# Fitting a minibinder to a Thalassiosira oceanica protein

How can a small helical protein grip a surface where aromatic and aliphatic side chains lie among charged ones? Covering nonpolar groups is generally favorable, but taking water away from a charge is costly unless a partner replaces it. This site, on a cyclic nucleotide-binding domain-containing protein from Thalassiosira oceanica, poses that problem for a 64-residue minibinder. All structures and binding effects here are computed, not measured.

Target sequence: MIQKRVSKGDAEAINHLAGQYFKGYLGLTKDIPRAIELWIEAAELGSVEAHYNLGFIYSVEEDKPRGIRHWQEAAMKGHVFSRHMLGNSEFNEGNCKLAVQHWMISAKLGCEHSLDNIKKMFIDGEATKAHYAEALRGYGDAVEETTSHQREKAKRLCV

Starting binder: MEELLKKAEKDPGSAEIAKEIIRYLLRNGPKSDREIELYDVVHKMLLVGPEKARKLMLEFLRSR

Each mutant changes the binder and is compared with the parent sequence, meaning the best design up to that point.

## 1. Would Leu26Lys + Lys31Ile be expected to hurt binding?

Result: Yes, it is predicted to hurt badly. Binder Leu26, in helix 2, rests against target Phe22 and Ile57, while loop residue Lys31 only grazes target Lys30. The mutant has no reliable bound arrangement. A charge in that nonpolar patch is a plausible cause, but the mutations are not tested separately.

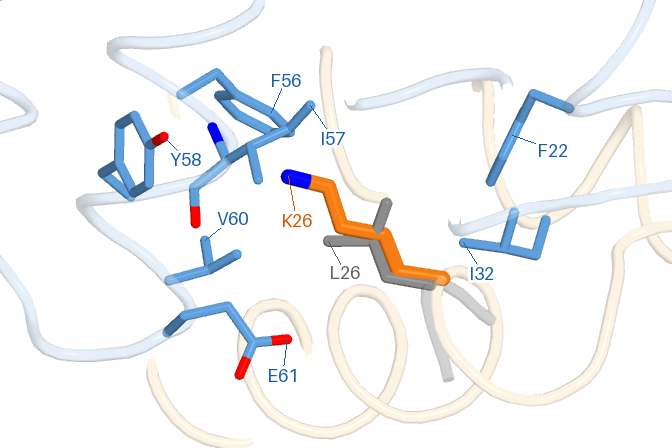
Leu26Lys overlaid on the parent pose near target Phe22 and Ile57, with the old side chain gray, the new one orange and target residues blue. Each close-up shows one of several predicted models, with close polar atoms joined by dashes; the description keeps to bonds found in a majority of the models.

## 2. Is this binder improved by Ile36Glu?

Result: It appears not; predicted binding worsens. Binder Ile36, in helix 3, nestles against target Lys23 and Tyr25. Glutamate leaves the tyrosine and only brushes Lys23 and Lys30. Despite the nearby positive charges, nonpolar contact seems more useful here than an acid.

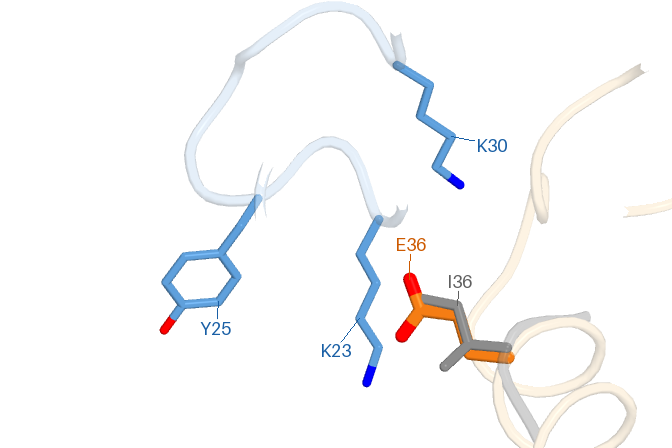
Ile36Glu with target Lys23, Tyr25 and Lys30.

## 3. Is Lys52Tyr predicted to give the better binder?

Result: No, it is predicted to be worse. Binder Lys52, in helix 4, forms salt bridges with target Glu112 and Asp116. Tyrosine makes no lasting contact, which suggests that this acidic patch needs a positive partner.

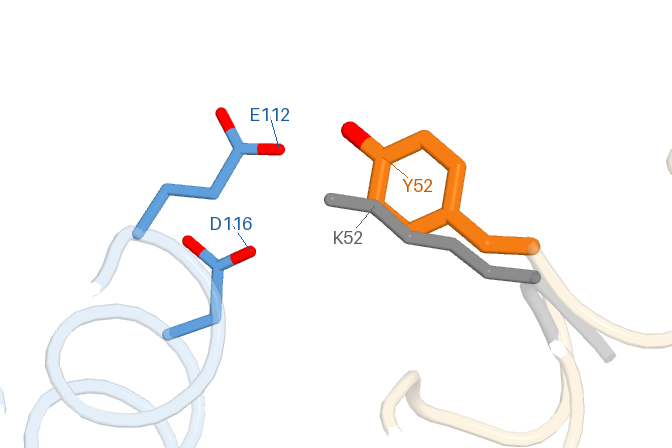
Lys52Tyr with target Glu112 and Asp116.

## 4. Is the Leu25Met mutant expected to bind worse than the parent sequence?

Result: No, it is predicted to bind better. Binder Leu25, in helix 2, just reaches target Phe22, and methionine lightly touches both Phe22 and Ile32. Its flexible chain may suit this nonpolar edge, though binder Leu26 loses its contact with Phe22, so the contacts hardly explain the gain. This mutant becomes the parent sequence.

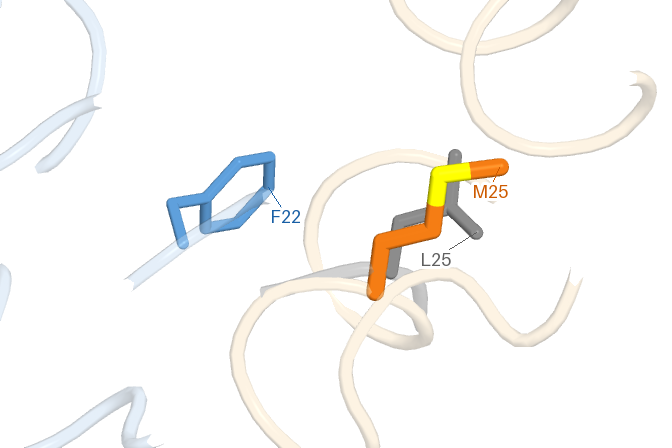
Leu25Met with target Phe22.

## 5. Would Lys44Glu hurt how the modelled binder sticks?

Result: No, it likely has no real effect. Neither lysine nor glutamate at this helix 3 position stays in touch with the target, which probably explains why reversing the charge matters little. The parent keeps Lys44.

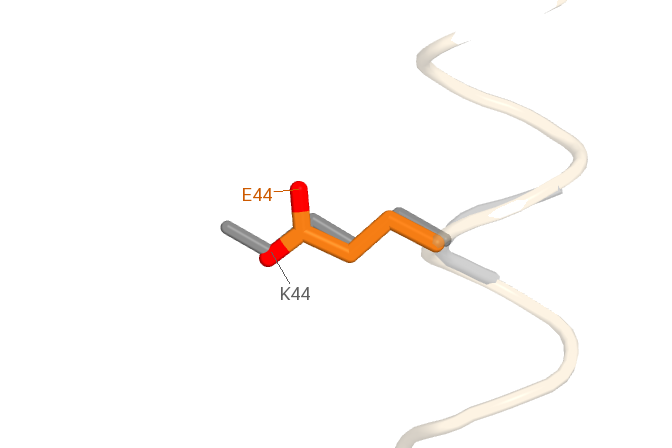
Lys44Glu, with no target residue close enough to draw.

## 6. Does Arg23Gln + Leu26Tyr improve this binder?

Result: It appears not; predicted binding falls sharply. Binder Arg23, in helix 2, lies along target Val60 and hydrogen-bonds to its backbone, while Leu26 meets target Ile57. The mutant finds no convincing pose. Glutamine may be too short or tyrosine too bulky, and the pair cannot tell us which matters.

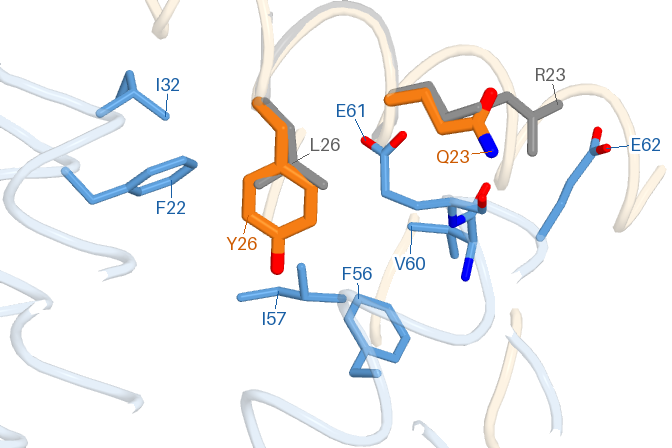
Arg23Gln + Leu26Tyr overlaid on the parent pose near target Phe22, Ile57 and Val60.

## 7. Is the Asp40Tyr mutant predicted to be the better binder?

Result: No, it is predicted to be far worse. Binder Asp40, in helix 3, makes only glancing contact with target Lys23, yet with tyrosine no dependable complex emerges. So light a contact does not explain the loss, although a large ring may crowd the interface and removes a charge complementary to the lysine.

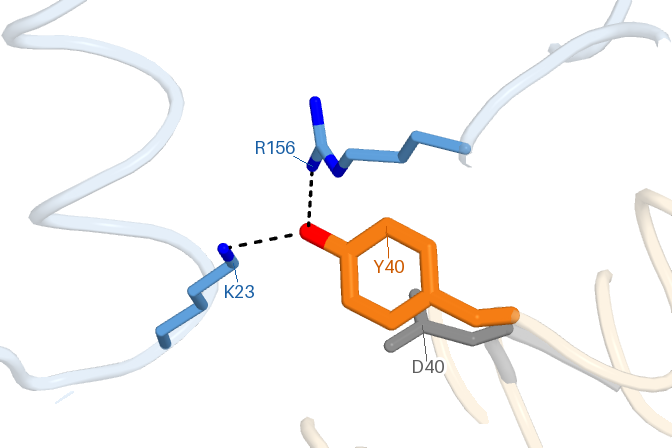
Asp40Tyr with target Lys23 and Arg156.

## 8. Is Tyr39Trp + His43Ile worse for predicted binding than the parent sequence?

Result: Yes, much worse. In binder helix 3, tryptophan keeps the contact that Tyr39 makes with target Phe22. His43 lies against target Tyr52 and Phe56 and hydrogen-bonds to Tyr52, whereas isoleucine, which has no polar side-chain atoms, retains only Phe56. Binder Arg27 also loses its salt bridge to target Glu61. The missing polar interactions may matter, but neither mutation can be singled out.

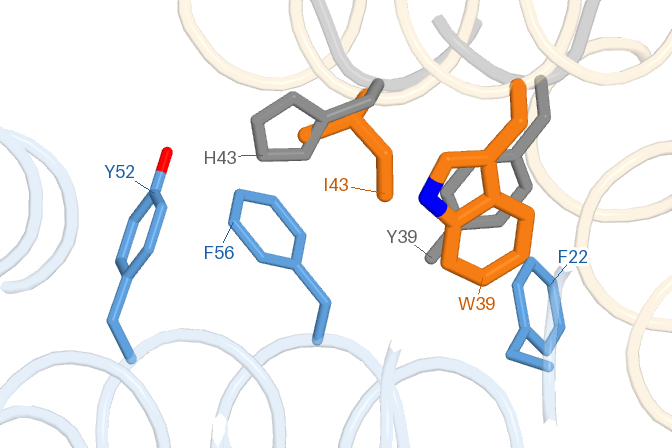
Tyr39Trp + His43Ile with target Phe22, Tyr52 and Phe56.

## 9. Would Arg23Trp be expected to weaken the binder's hold?

Result: Yes, it is predicted to hurt severely. With tryptophan replacing the arginine that touches and hydrogen-bonds to target Val60, the binder has no credible pose. Since the glutamine-containing mutant also fares poorly, arginine's long reach and charged, hydrogen-donating tip probably suit this spot beside target Glu61 and Glu62.

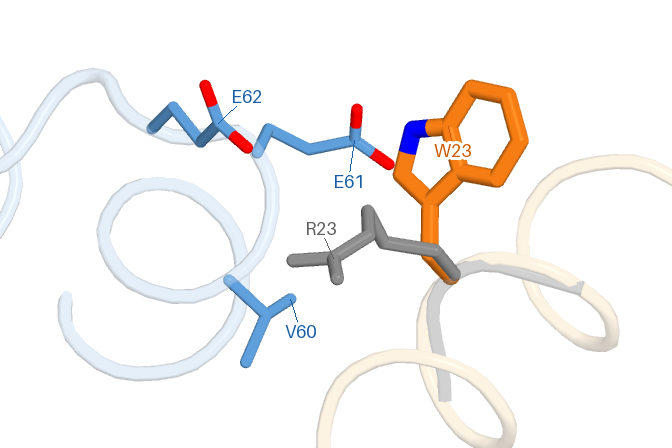
Arg23Trp overlaid on the parent pose near target Val60, Glu61 and Glu62.

## 10. Is this binder improved by Tyr39Met?

Result: It appears not; modelled binding is far worse. Methionine still meets target Phe22, as tyrosine does. Binder Leu26 regains contact with Phe22, while binder Arg23 stops leaning on target Val60. These shifts leave so large a drop unexplained. Tyrosine's particular shape may matter, since tryptophan also keeps the Phe22 contact in a poor mutant.

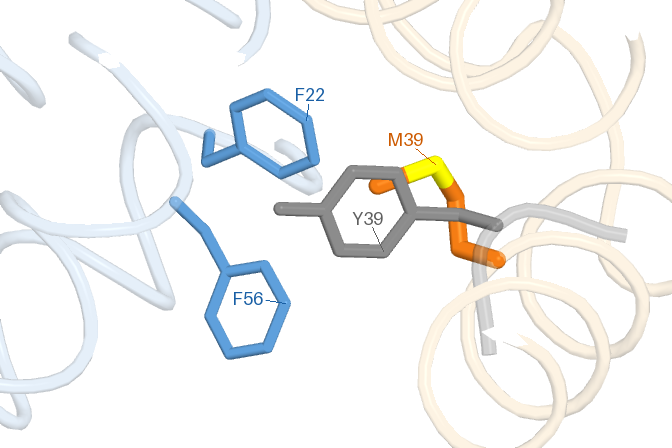
Tyr39Met with target Phe22 and Phe56.

## 11. Is Lys19Phe predicted to make a better binder?

Result: No, it is predicted to make a far worse one. Binder Lys19, in helix 2, touches target Val60 and sits near the like charge of target Lys64. Phenylalanine removes that potential repulsion, yet no trustworthy pose remains. A rigid ring may fit this polar rim less well than a flexible lysine.

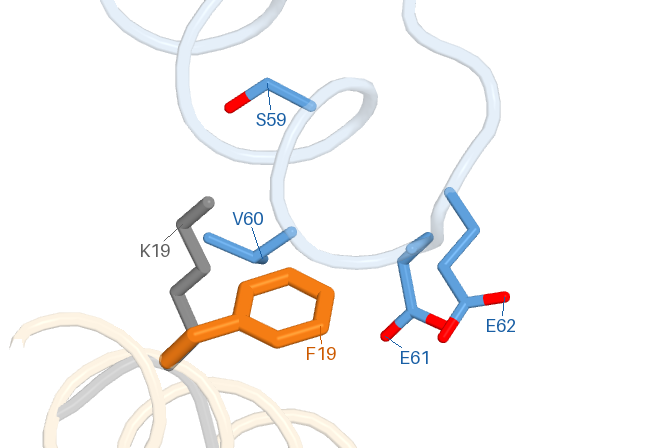
Lys19Phe overlaid on the parent pose near target Ser59, Val60, Glu61 and Glu62.

## 12. Is the Leu26Glu + Tyr39Lys mutant expected to bind worse than the parent sequence?

Result: Yes, far worse by prediction. Binder Leu26 and Tyr39 cover target Ile57 and Phe22, respectively, and with charges at both positions the binder cannot be placed reliably. Burying charge against nonpolar groups is probably costly, though each mutation's share is unknown.

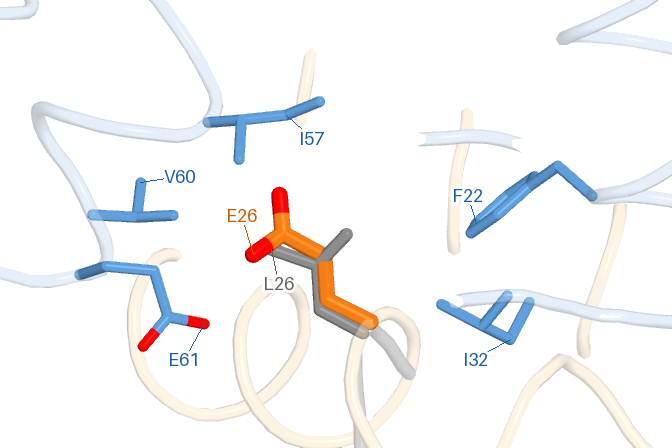
Leu26Glu overlaid on the parent pose near target Phe22, Ile57 and Glu61.

## 13. Would Lys7Glu + Pro30Met hurt modelled binding?

Result: No, it should actually help. Binder position 7, in helix 1, has no persistent target contact with either residue. In the binder's loop, Met30 keeps proline's contacts with target Phe22 and Lys30, including the backbone hydrogen bond to Lys30, and also reaches target Lys23. Binder Tyr39 gains contact with Lys23 and Leu26 with Phe22, while Lys19 leaves target Val60.

Methionine's longer chain plausibly covers more of the lysine's hydrocarbon stem, but a contribution from Glu7 cannot be excluded. Both mutations join Met25 in the new parent sequence.

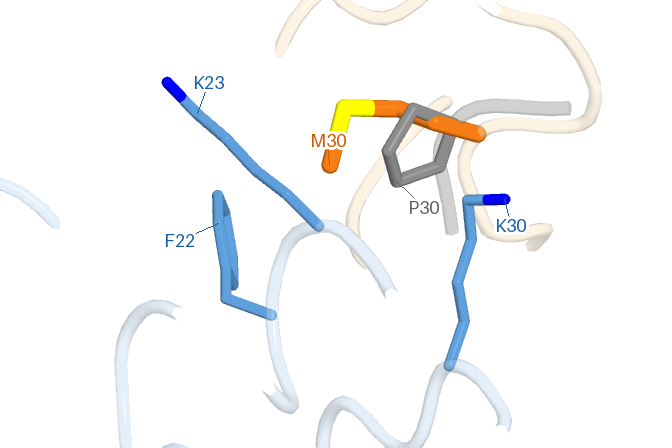
Pro30Met with target Phe22, Lys23 and Lys30.

## 14. Does Leu26Glu + Leu47Met improve this binder?

Result: It appears not; predicted binding worsens greatly. Binder Leu26 now lies against target Phe22 and Glu61. Leu47, in helix 3, meets target Phe81 and Met85, and its backbone hydrogen-bonds to target His84. The mutant yields no dependable pose. An acid beside Glu61 could be repelled, but methionine is not tested alone at position 47 and may also contribute.

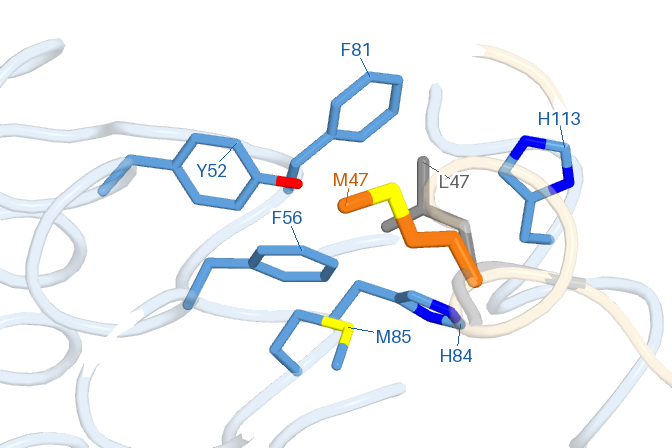
Leu47Met overlaid on the parent pose near target Phe81, His84 and Met85.

## 15. Is the Ile22Thr + Lys44Glu mutant predicted to be the better binder?

Result: No, it is predicted to be comparable. Binder Ile22, in helix 2, touches target Phe56 and Val60, and the smaller threonine keeps only Val60. Binder Tyr39 picks up contact with Phe56, perhaps compensating, while position 44 again has no stable target contact. Neither mutation is carried forward.

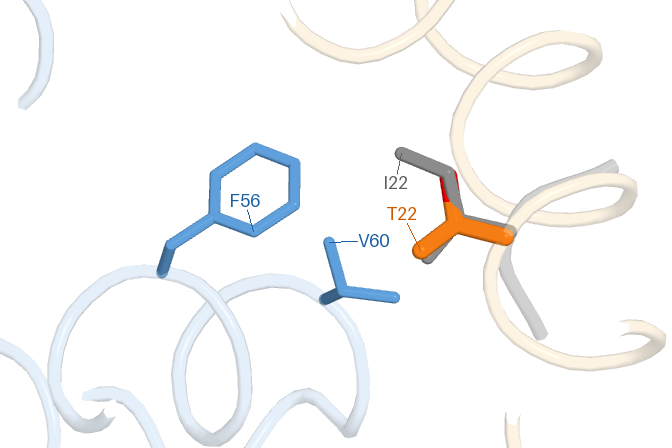
Ile22Thr with target Phe56 and Val60.

## 16. Is Ile22Leu + Asp40Glu worse for predicted binding than the parent sequence?

Result: Yes, it is worse. Leucine at binder position 22 keeps target Val60 but loses Phe56. Asp40 forms a salt bridge with target Lys23 in this parent, and glutamate preserves it, while binder Lys19 returns to Val60. Threonine also gives up Phe56 without a clear penalty, so that loss alone is not a sufficient explanation. Leucine's different branching or glutamate's extra length could be responsible.

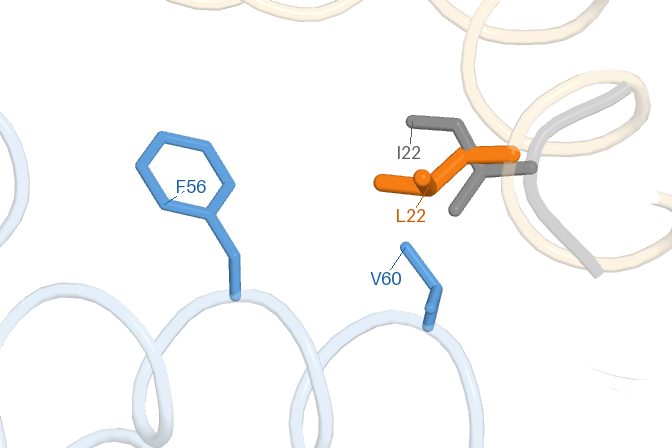
Ile22Leu with target Phe56 and Val60.

## What does this target want from a binder?

The best design is mutant 13, carrying Lys7Glu + Leu25Met + Pro30Met. It is predicted to bind far better than the starting binder, with a confidently modelled interface.

Final binder: MEELLKEAEKDPGSAEIAKEIIRYMLRNGMKSDREIELYDVVHKMLLVGPEKARKLMLEFLRSR

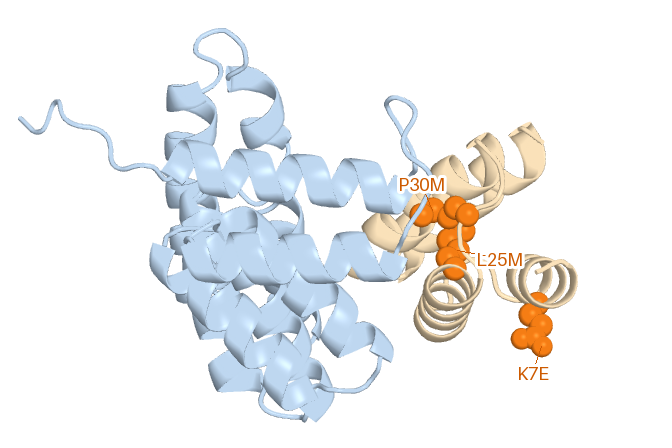
The final complex, with the target pale blue, the binder pale orange and side chains that differ from the start as orange spheres.

The predictions favor nonpolar and aromatic cover around target Phe22, Lys23 and Tyr25, supplied by binder Leu26, Met30, Ile36 and Tyr39, with methionine at the edge in position 25. Binder Ile22 and Leu46 cover target Phe56, Leu47 meets Phe81 and Met85, and Val48 meets His113, though these positions are less directly tested.

Around that cover, the models favor matched polar partners: binder Arg23 for the target's Val60 backbone and Glu62, Asp40 for target Lys23, His43 for target Tyr52, and Lys52 for target Glu112 and Asp116. Binder position 44 appears to accept either charge, and position 22 may accept threonine.

The predictions argue against aromatic replacements at binder positions 19, 23, 40 and 52, an acid at 36, and methionine at 39. Replacing Leu26 with a charged residue or tyrosine also looks risky, although that evidence comes entirely from paired mutations.